Interviewer: A phenylalanine stands out on a strand of our target, a DUF1579 domain-containing protein from Alphaproteobacteria, with a nanobody's nonpolar side chains gathered around its ring.

The target's sequence is: MPMRCTRVFRSFGKGWIELDARWEMGGRGEYREIAMFGPMPDGTLGFRSFTNDGKRSEGRLADGTDIHPEAIAFEAEMPAGVARVIYWPLEGETGFNFAVESRTKKGWNRFMRLEFLPDADRS

The starting nanobody, our binder, is: QVQLVESGGGLVQAGGSLRLSCAASGFTFPPFLMAWFRRAPGKEREFVAAINWFDGNAFYTDSVKGRFTISRDHAKNTVSLQMNSLRPEDTAVYYCAASDSPGGLHPFDYYWGQGTRVTVSA

Backbone model:
């Protein structure tokens, strides 16, 4: 069964952006993530997130220009190695690509890629 | 408690085949990703293969592509790794890994099995 995600970004003020992400994972029900993007305690830009099963993660802004000149990437060192989330514009339309990748010797393995289009019903 | 139990390791001649299996239990949610990693003596653990539990898309490190096949069985909550055309450099302890979260960088926050030893003789 396909997996579906919706993402709602909104200003949280003071240079912070909130993400409300909802994942529909076939028969499993809704999985939810709240993330905050902004200045981390060490002065770098990054995100911190929390999920409805109690997990936490964080990442730091990183270079994503291997994918697209306008890509925005966030990286973290995970127990199994370096991982990233990456966003870049769709070609010729409003919306963006989203991918989740892990570092390899030659680059990145992409484990998920979604396209996010504006949703007129939910705007 | 999440538990991952590997089986199927052993000694095999170069050019031979083995099939590894990993049984997963204890998830409140179905896993999101299941994967195999391996560690050769004196080396860091390295990625071998992964499968997205929901859509069945599989991913492989370059050195095993075309020789190894990862597959899943939803009814048995298992993942398998079919290893064909084995080479001495495939000798390692193979670890099953699973994650249960798609959000953020959590897909890579794995639970780990104890490992199963694969030895490929020349």
């Amino acid at each position: 069964m396909p997996m579906r995600c919706t993402r709602v970004f909104r200003s949280f003020g003071k240079g912070w952006i909130e993400l409300d992400a909802r994942w529909e994972m076939g028969g499993r029900g809704e999985y939810r993530e709240i993330a905050m993007f902004g200045p981390m305690p060490d002065g770098t830009l990054g995100f911190r997130s929390f999920t409805n099963d109690g997990k936490r993660s964080e990442g730091r802004l990183a270079d994503g220009t291997d994918i697209h000149p306008e890509a925005i990437a966030f990286e973290a060192e995970m127990p199994a190695g370096v991982a990233r989330v990456i966003y870049w514009p769709l070609e010729g339309e409003t919306g963006f690509n989203f991918a989740v990748e892990s570092r390899t010797k030659k680059g990145w393995n992409r484990f998920m890629r979604l396209e996010f289009l504006p949703d007129a019903d939910r705007s | 408690q999440v538990q991952l139990v590997e089986s199927g390791g052993g000694l095999v001649q170069a050019g031979g085949s083995l099939r590894l299996s990993c049984a997963a239990s204890g998830f409140t949610f179905p896993p999101f990703l299941m994967a195999w990693f391996r560690r050769a003596p004196g080396k860091e653990r390295e990625f071998v293969a992964a499968i997205n539990w929901f859509d069945g898309n599989a991913f492989y490190t370059d050195s095993v592509k075309g020789r190894f096949t990862i597959s899943r069985d939803h009814a048995k909550n298992t993942v398998s790794l079919q290893m064909n055309s084995l080479r001495p450099e495939d000798t390692a302890v193979y670890y099953c890994a699973a994650s249960d979260s798609p959000g953020g960088l959590h897909p890579f926050d794995y639970y780990w099995g104890q490992g199963t030893r694969v030895t490929v003789s020349a």

How should we read what follows?

Designer: Structures and binding effects alike are model predictions, so experiments might show something different. Numbering runs sequentially along each chain, with no antibody scheme, which makes that ring target Phe111.

Interviewer: Binder Phe54, in the CDR2 loop, rests on target Met25 and Arg28. In what direction, if any, would glycine in its place move binding?

Designer: Downward, by prediction. No reliable pose emerges, but losing the ring probably uncovers those side chains, and glycine may loosen the loop.

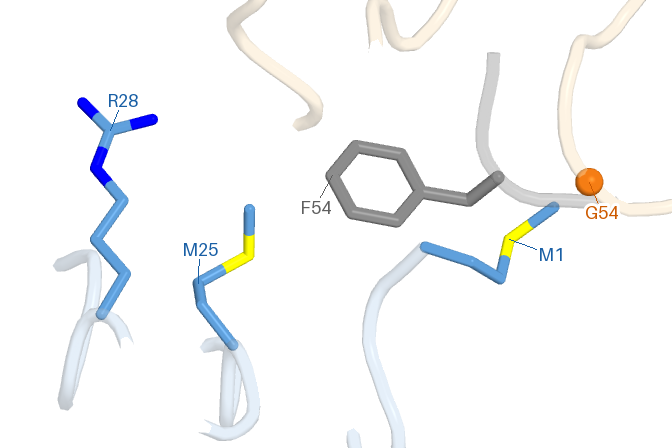
Glycine in place of binder Phe54 near target Met25 and Arg28, with the old side chain gray, the new residue orange and target residues blue. In every panel, a dashed line is a polar contact in that particular model; the discussion ignores those that don't recur across predictions.

Interviewer: Binder His106, in CDR3, lies against target Thr51, Lys55, Arg56 and Ser57. Does leucine in its place reduce binding?

Designer: Yes, predicted binding falls sharply. The pose is uncertain, though a purely nonpolar side chain plausibly suits this polar patch poorly.

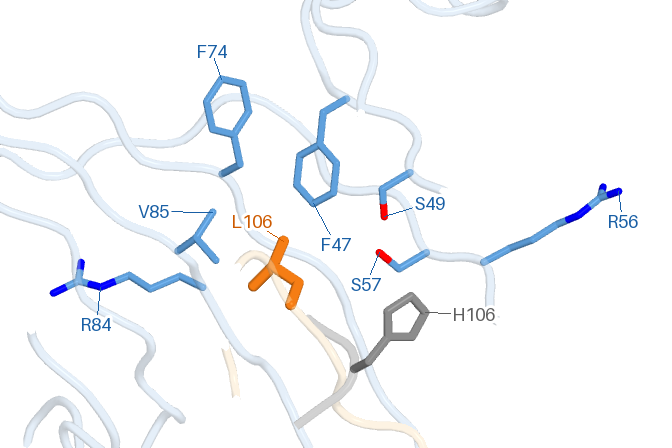
Leucine in place of binder His106, laid onto the earlier pose near target Ser49, Arg56 and Ser57.

Interviewer: Binder Phe32, in CDR1, touches target Met3, Met25 and Met112. With aspartate in its place, should we expect improvement?

Designer: No, expect a steep decline. I have no dependable pose, but a short, charged group seems a poor substitute for a ring among methionines.

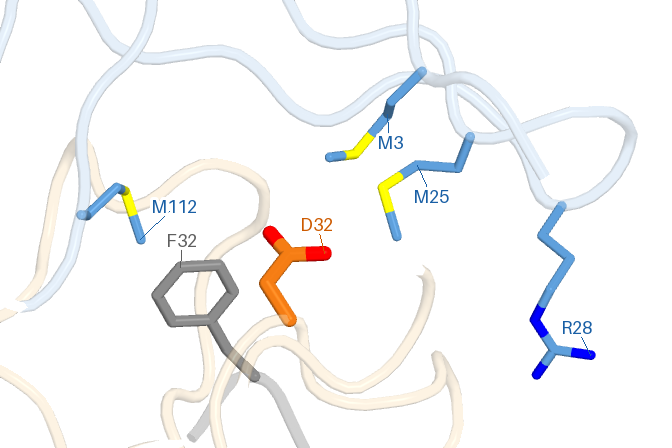
Aspartate in place of binder Phe32, with target Met3, Met25 and Met112.

Interviewer: Back to binder His106, beside target Lys55 and Arg56. Which way, if any, would glutamate in its place move binding?

Designer: Downward in the prediction, though less than with leucine. Its placement is unresolved. Nearby positive charges may help it, yet apparently cannot make up for histidine's flat, polar ring.

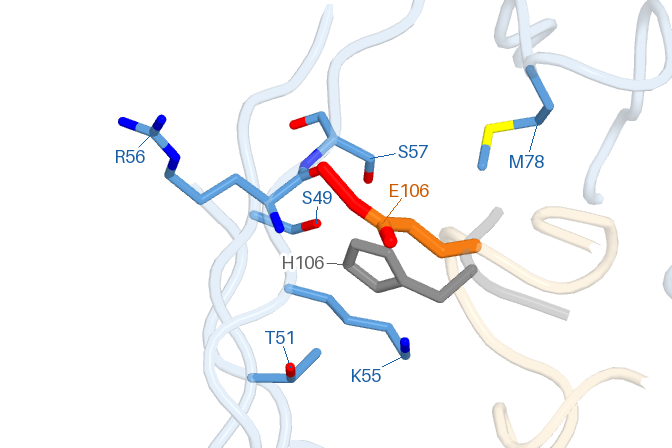
Glutamate in place of binder His106, with target Thr51, Lys55, Arg56 and Ser57.

Interviewer: Binder Gly103, in CDR3, only grazes target Trp23, Tyr31 and Glu33. Does isoleucine in its place reduce binding?

Designer: Yes, the computed loss is large, with no trustworthy pose. Perhaps there is no room for a branched side chain, or the loop needs a bend that glycine allows.

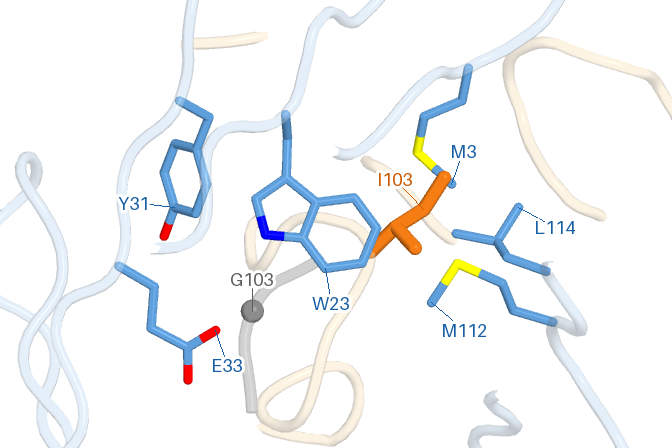
Isoleucine in place of binder Gly103, laid onto the earlier pose near target Trp23, Tyr31 and Glu33.

Interviewer: Binder Ala50, in CDR2, sits against target Phe111. If we put glutamate in its place, should the binder improve?

Designer: No, expect a large decline. The geometry is unsettled, but pressing a longer, charged group against that ring would probably cost it water without supplying a partner.

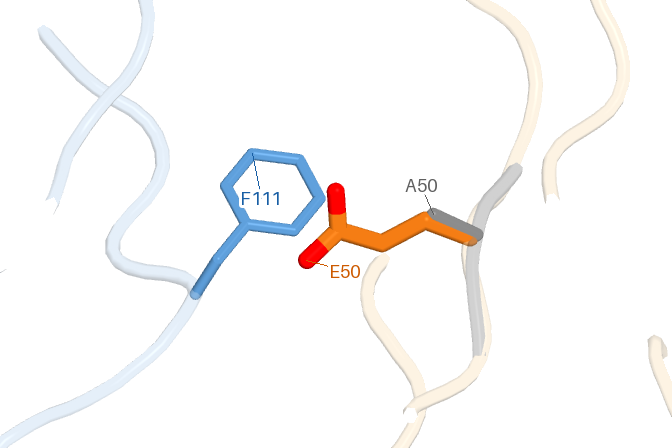
Glutamate in place of binder Ala50, laid onto the earlier pose beside target Phe111.

Interviewer: Binder Leu105, in CDR3, nestles among target Phe47, Ala76, Ala83, Arg84 and Val85. Where would isoleucine in its place take binding?

Designer: Downward, the model predicts, without settling on a pose. Both residues are similarly greasy, so I suspect shape: isoleucine branches closer to the backbone.

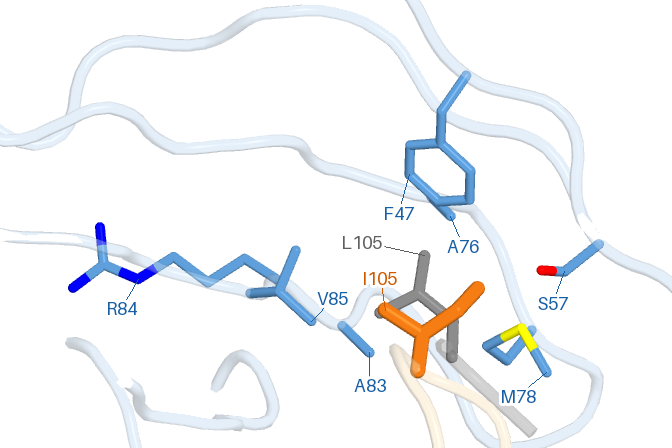
Isoleucine in place of binder Leu105, with target Phe47, Ala76, Ala83 and Val85.

Interviewer: Binder Ser101, in CDR3, hydrogen-bonds to target Tyr31 and touches target Lys55. Does valine in its place reduce binding?

Designer: Yes, greatly, by prediction. The new contacts are uncertain. Valine gives up the hydroxyl, and its short fork may offer nothing in return.

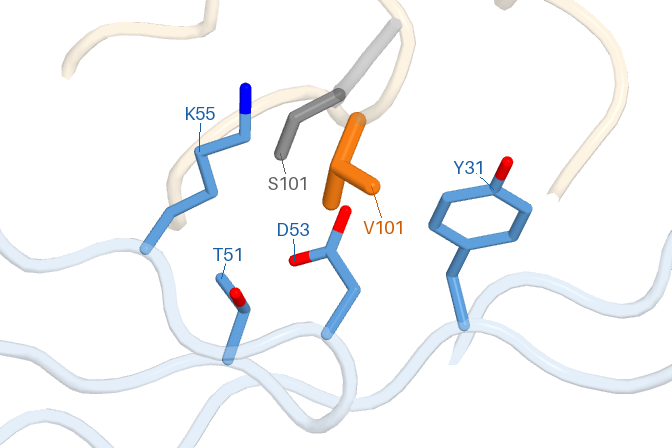
Valine in place of binder Ser101, with target Tyr31, Thr51, Asp53 and Lys55.

Interviewer: Binder Tyr111, ending CDR3, hydrogen-bonds to target Lys55. Should we expect improvement from phenylalanine in its place?

Designer: No, expect no meaningful difference. The bond disappears and the ring only brushes that lysine, suggesting the bond contributes little. The starting design remains the current lead.

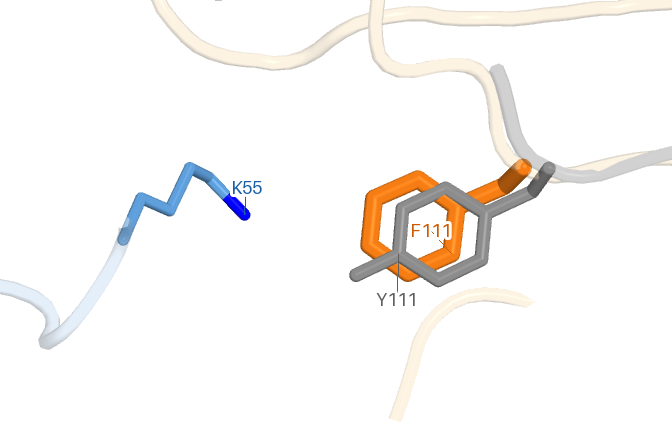
Phenylalanine in place of binder Tyr111, beside target Lys55.

Interviewer: Binder Pro107, in CDR3, leans on target Val100. In what direction, if any, would isoleucine in its place move binding?

Designer: Upward, by a large predicted margin, so this design becomes the current lead. The contacts don't explain it: isoleucine hardly reaches that valine. Binder Asp109 gains target Lys55, binder Phe32 trades target Met3 and Met112 for Pro2, and binder Phe54 leaves target Met25. Releasing proline's backbone constraint may let the loop settle better.

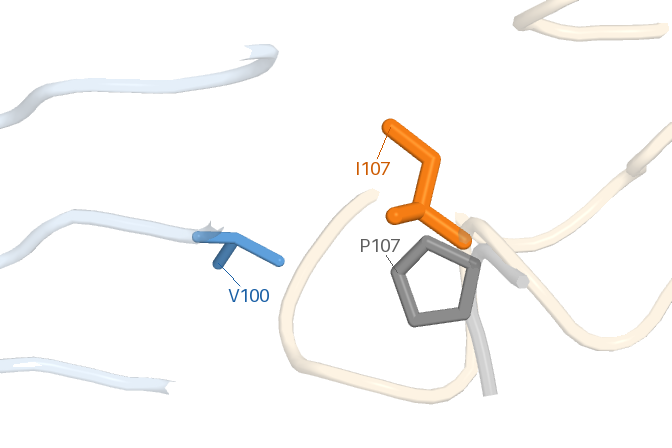
Isoleucine in place of binder Pro107, beside target Val100.

Interviewer: In that lead, binder Leu105 touches target Phe47, Ala83, Arg84 and Val85. Does proline in its place reduce binding?

Designer: Yes, it reduces predicted binding. Proline keeps target Phe47 and meets Ala76 and Met78, but loses the stretch from Ala83 to Val85. Binder Pro30 also loses its backbone hydrogen bond to target Arg28. Leucine's shape again seems the better fit.

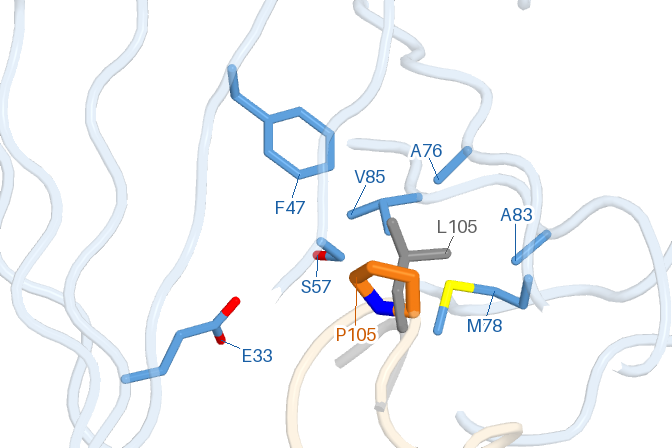
Proline in place of binder Leu105, with target Phe47, Ala76, Met78 and Val85.

Interviewer: Binder Ser101 still hydrogen-bonds to target Tyr31. If we introduced leucine in its place, should the binder improve?

Designer: No, expect a decline. Leucine lies against target Met25 and Tyr31 without that bond. Binder Phe32 shifts off target Met25, and binder Pro30 loses its bond to target Arg28. The new packing probably fails to repay the disturbance.

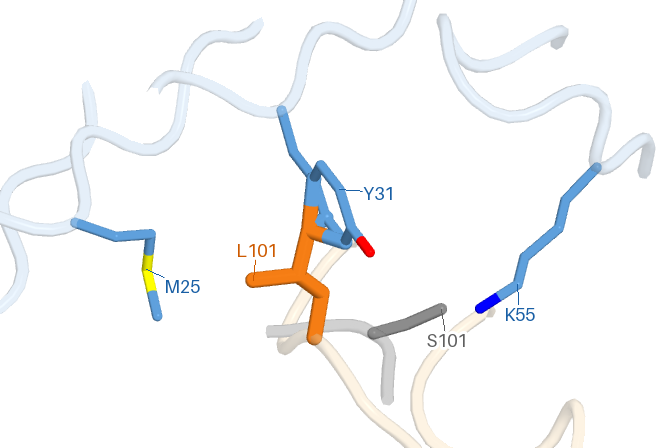
Leucine in place of binder Ser101, with target Met25, Tyr31 and Lys55.

Interviewer: Binder Gly104, in CDR3, skims target Trp23, Phe98, Val100 and Met112. Which way, if any, would asparagine in its place move binding?

Designer: Far downward, as modelled. Asparagine hydrogen-bonds to target Glu33 and touches Val85, but binder His106 loses its hydrogen bond to target Ser57, and binder Asp109 leaves target Lys55. Making room for the side chain may displace the rest of the loop.

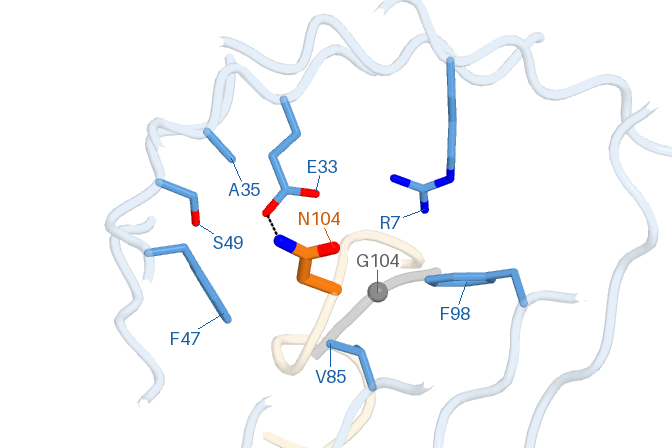
Asparagine in place of binder Gly104, with target Glu33, Val85 and Phe98.

Interviewer: Does tryptophan in place of binder Ser101, the hydrogen-bond partner of target Tyr31, reduce binding?

Designer: No, it increases predicted binding, and joins Ile107 in the current lead. Tryptophan spreads across target Tyr31, Arg32, Thr51, Asp53 and Lys55. Binder Phe32 also gains target Tyr31, and binder Phe54 gains target Arg28. A broad, flat ring apparently covers enough surface to repay the lost bond, where valine and leucine do not.

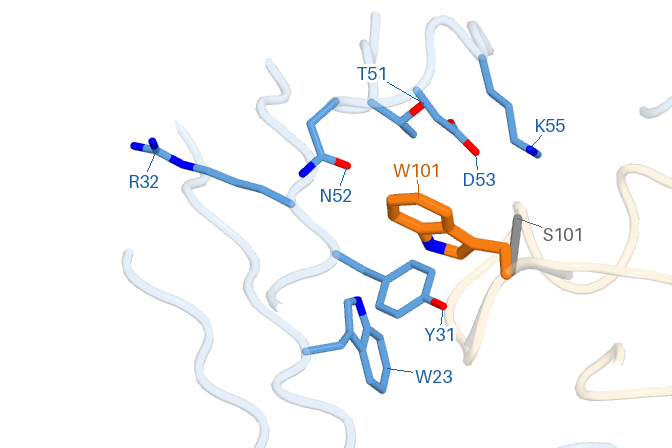
Tryptophan in place of binder Ser101, with target Tyr31, Arg32, Thr51, Asp53 and Lys55.

Interviewer: Binder Phe108, in CDR3, contacts target Ala83, Val100, Glu101, Ser102 and Phe111. With leucine in its place, should we expect improvement?

Designer: No, expect a decline. Leucine keeps only target Val100 and Phe111, although binder Leu105 and Asp109 pick up target Met78. It probably spans too little of this surface, and the change is dropped.

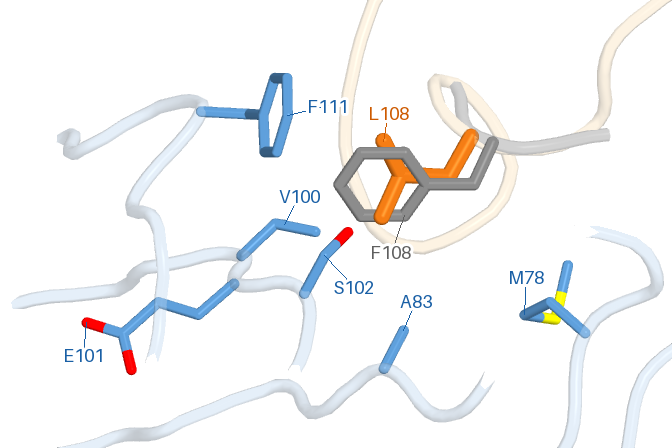
Leucine in place of binder Phe108, with target Ala83, Val100, Ser102 and Phe111.

Interviewer: Which design comes out best overall?

Designer: The one with tryptophan in place of Ser101 and isoleucine in place of Pro107. It is predicted to bind far better than the start, with moderate confidence in the modelled interface.

Its sequence is: QVQLVESGGGLVQAGGSLRLSCAASGFTFPPFLMAWFRRAPGKEREFVAAINWFDGNAFYTDSVKGRFTISRDHAKNTVSLQMNSLRPEDTAVYYCAASDWPGGLHIFDYYWGQGTRVTVSA

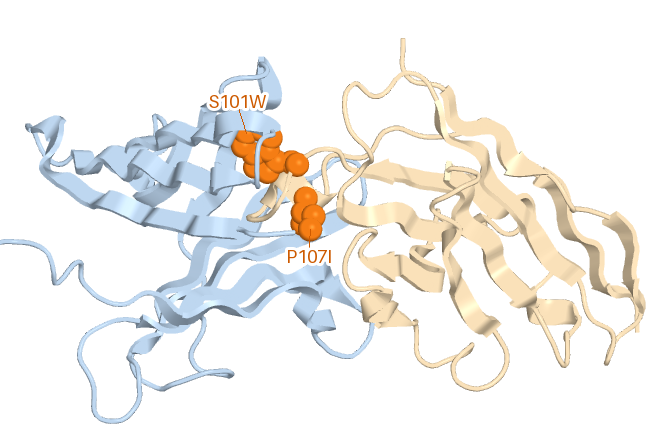
The whole final complex, with the target pale blue, the binder pale orange, and binder Trp101 and Ile107 as orange spheres.

Interviewer: So what does this target want from a binder?

Designer: The predictions favor a CDR3 fitted closely to the target's strands. That means tryptophan at binder position 101 across target Tyr31 and Lys55, leucine at 105 against target Phe47 and Val85, histidine at 106 beside target Ser57, and phenylalanine at 108 over target Val100 and Phe111. They prefer isoleucine to proline at binder position 107, possibly for loop shape, while the hydroxyl of binder Tyr111 looks dispensable.

Outside that loop, they favor keeping the rings of binder Phe32 and Phe54 near target Met25 and Arg28, and small, nonpolar Ala50 against target Phe111. They argue against negative charge at binder positions 32, 50 and 106, against valine or leucine at 101, and against reshaping Leu105 or shrinking Phe108. They also favor leaving binder Gly103 and Gly104 free of added bulk, even where a side chain could make a new hydrogen bond.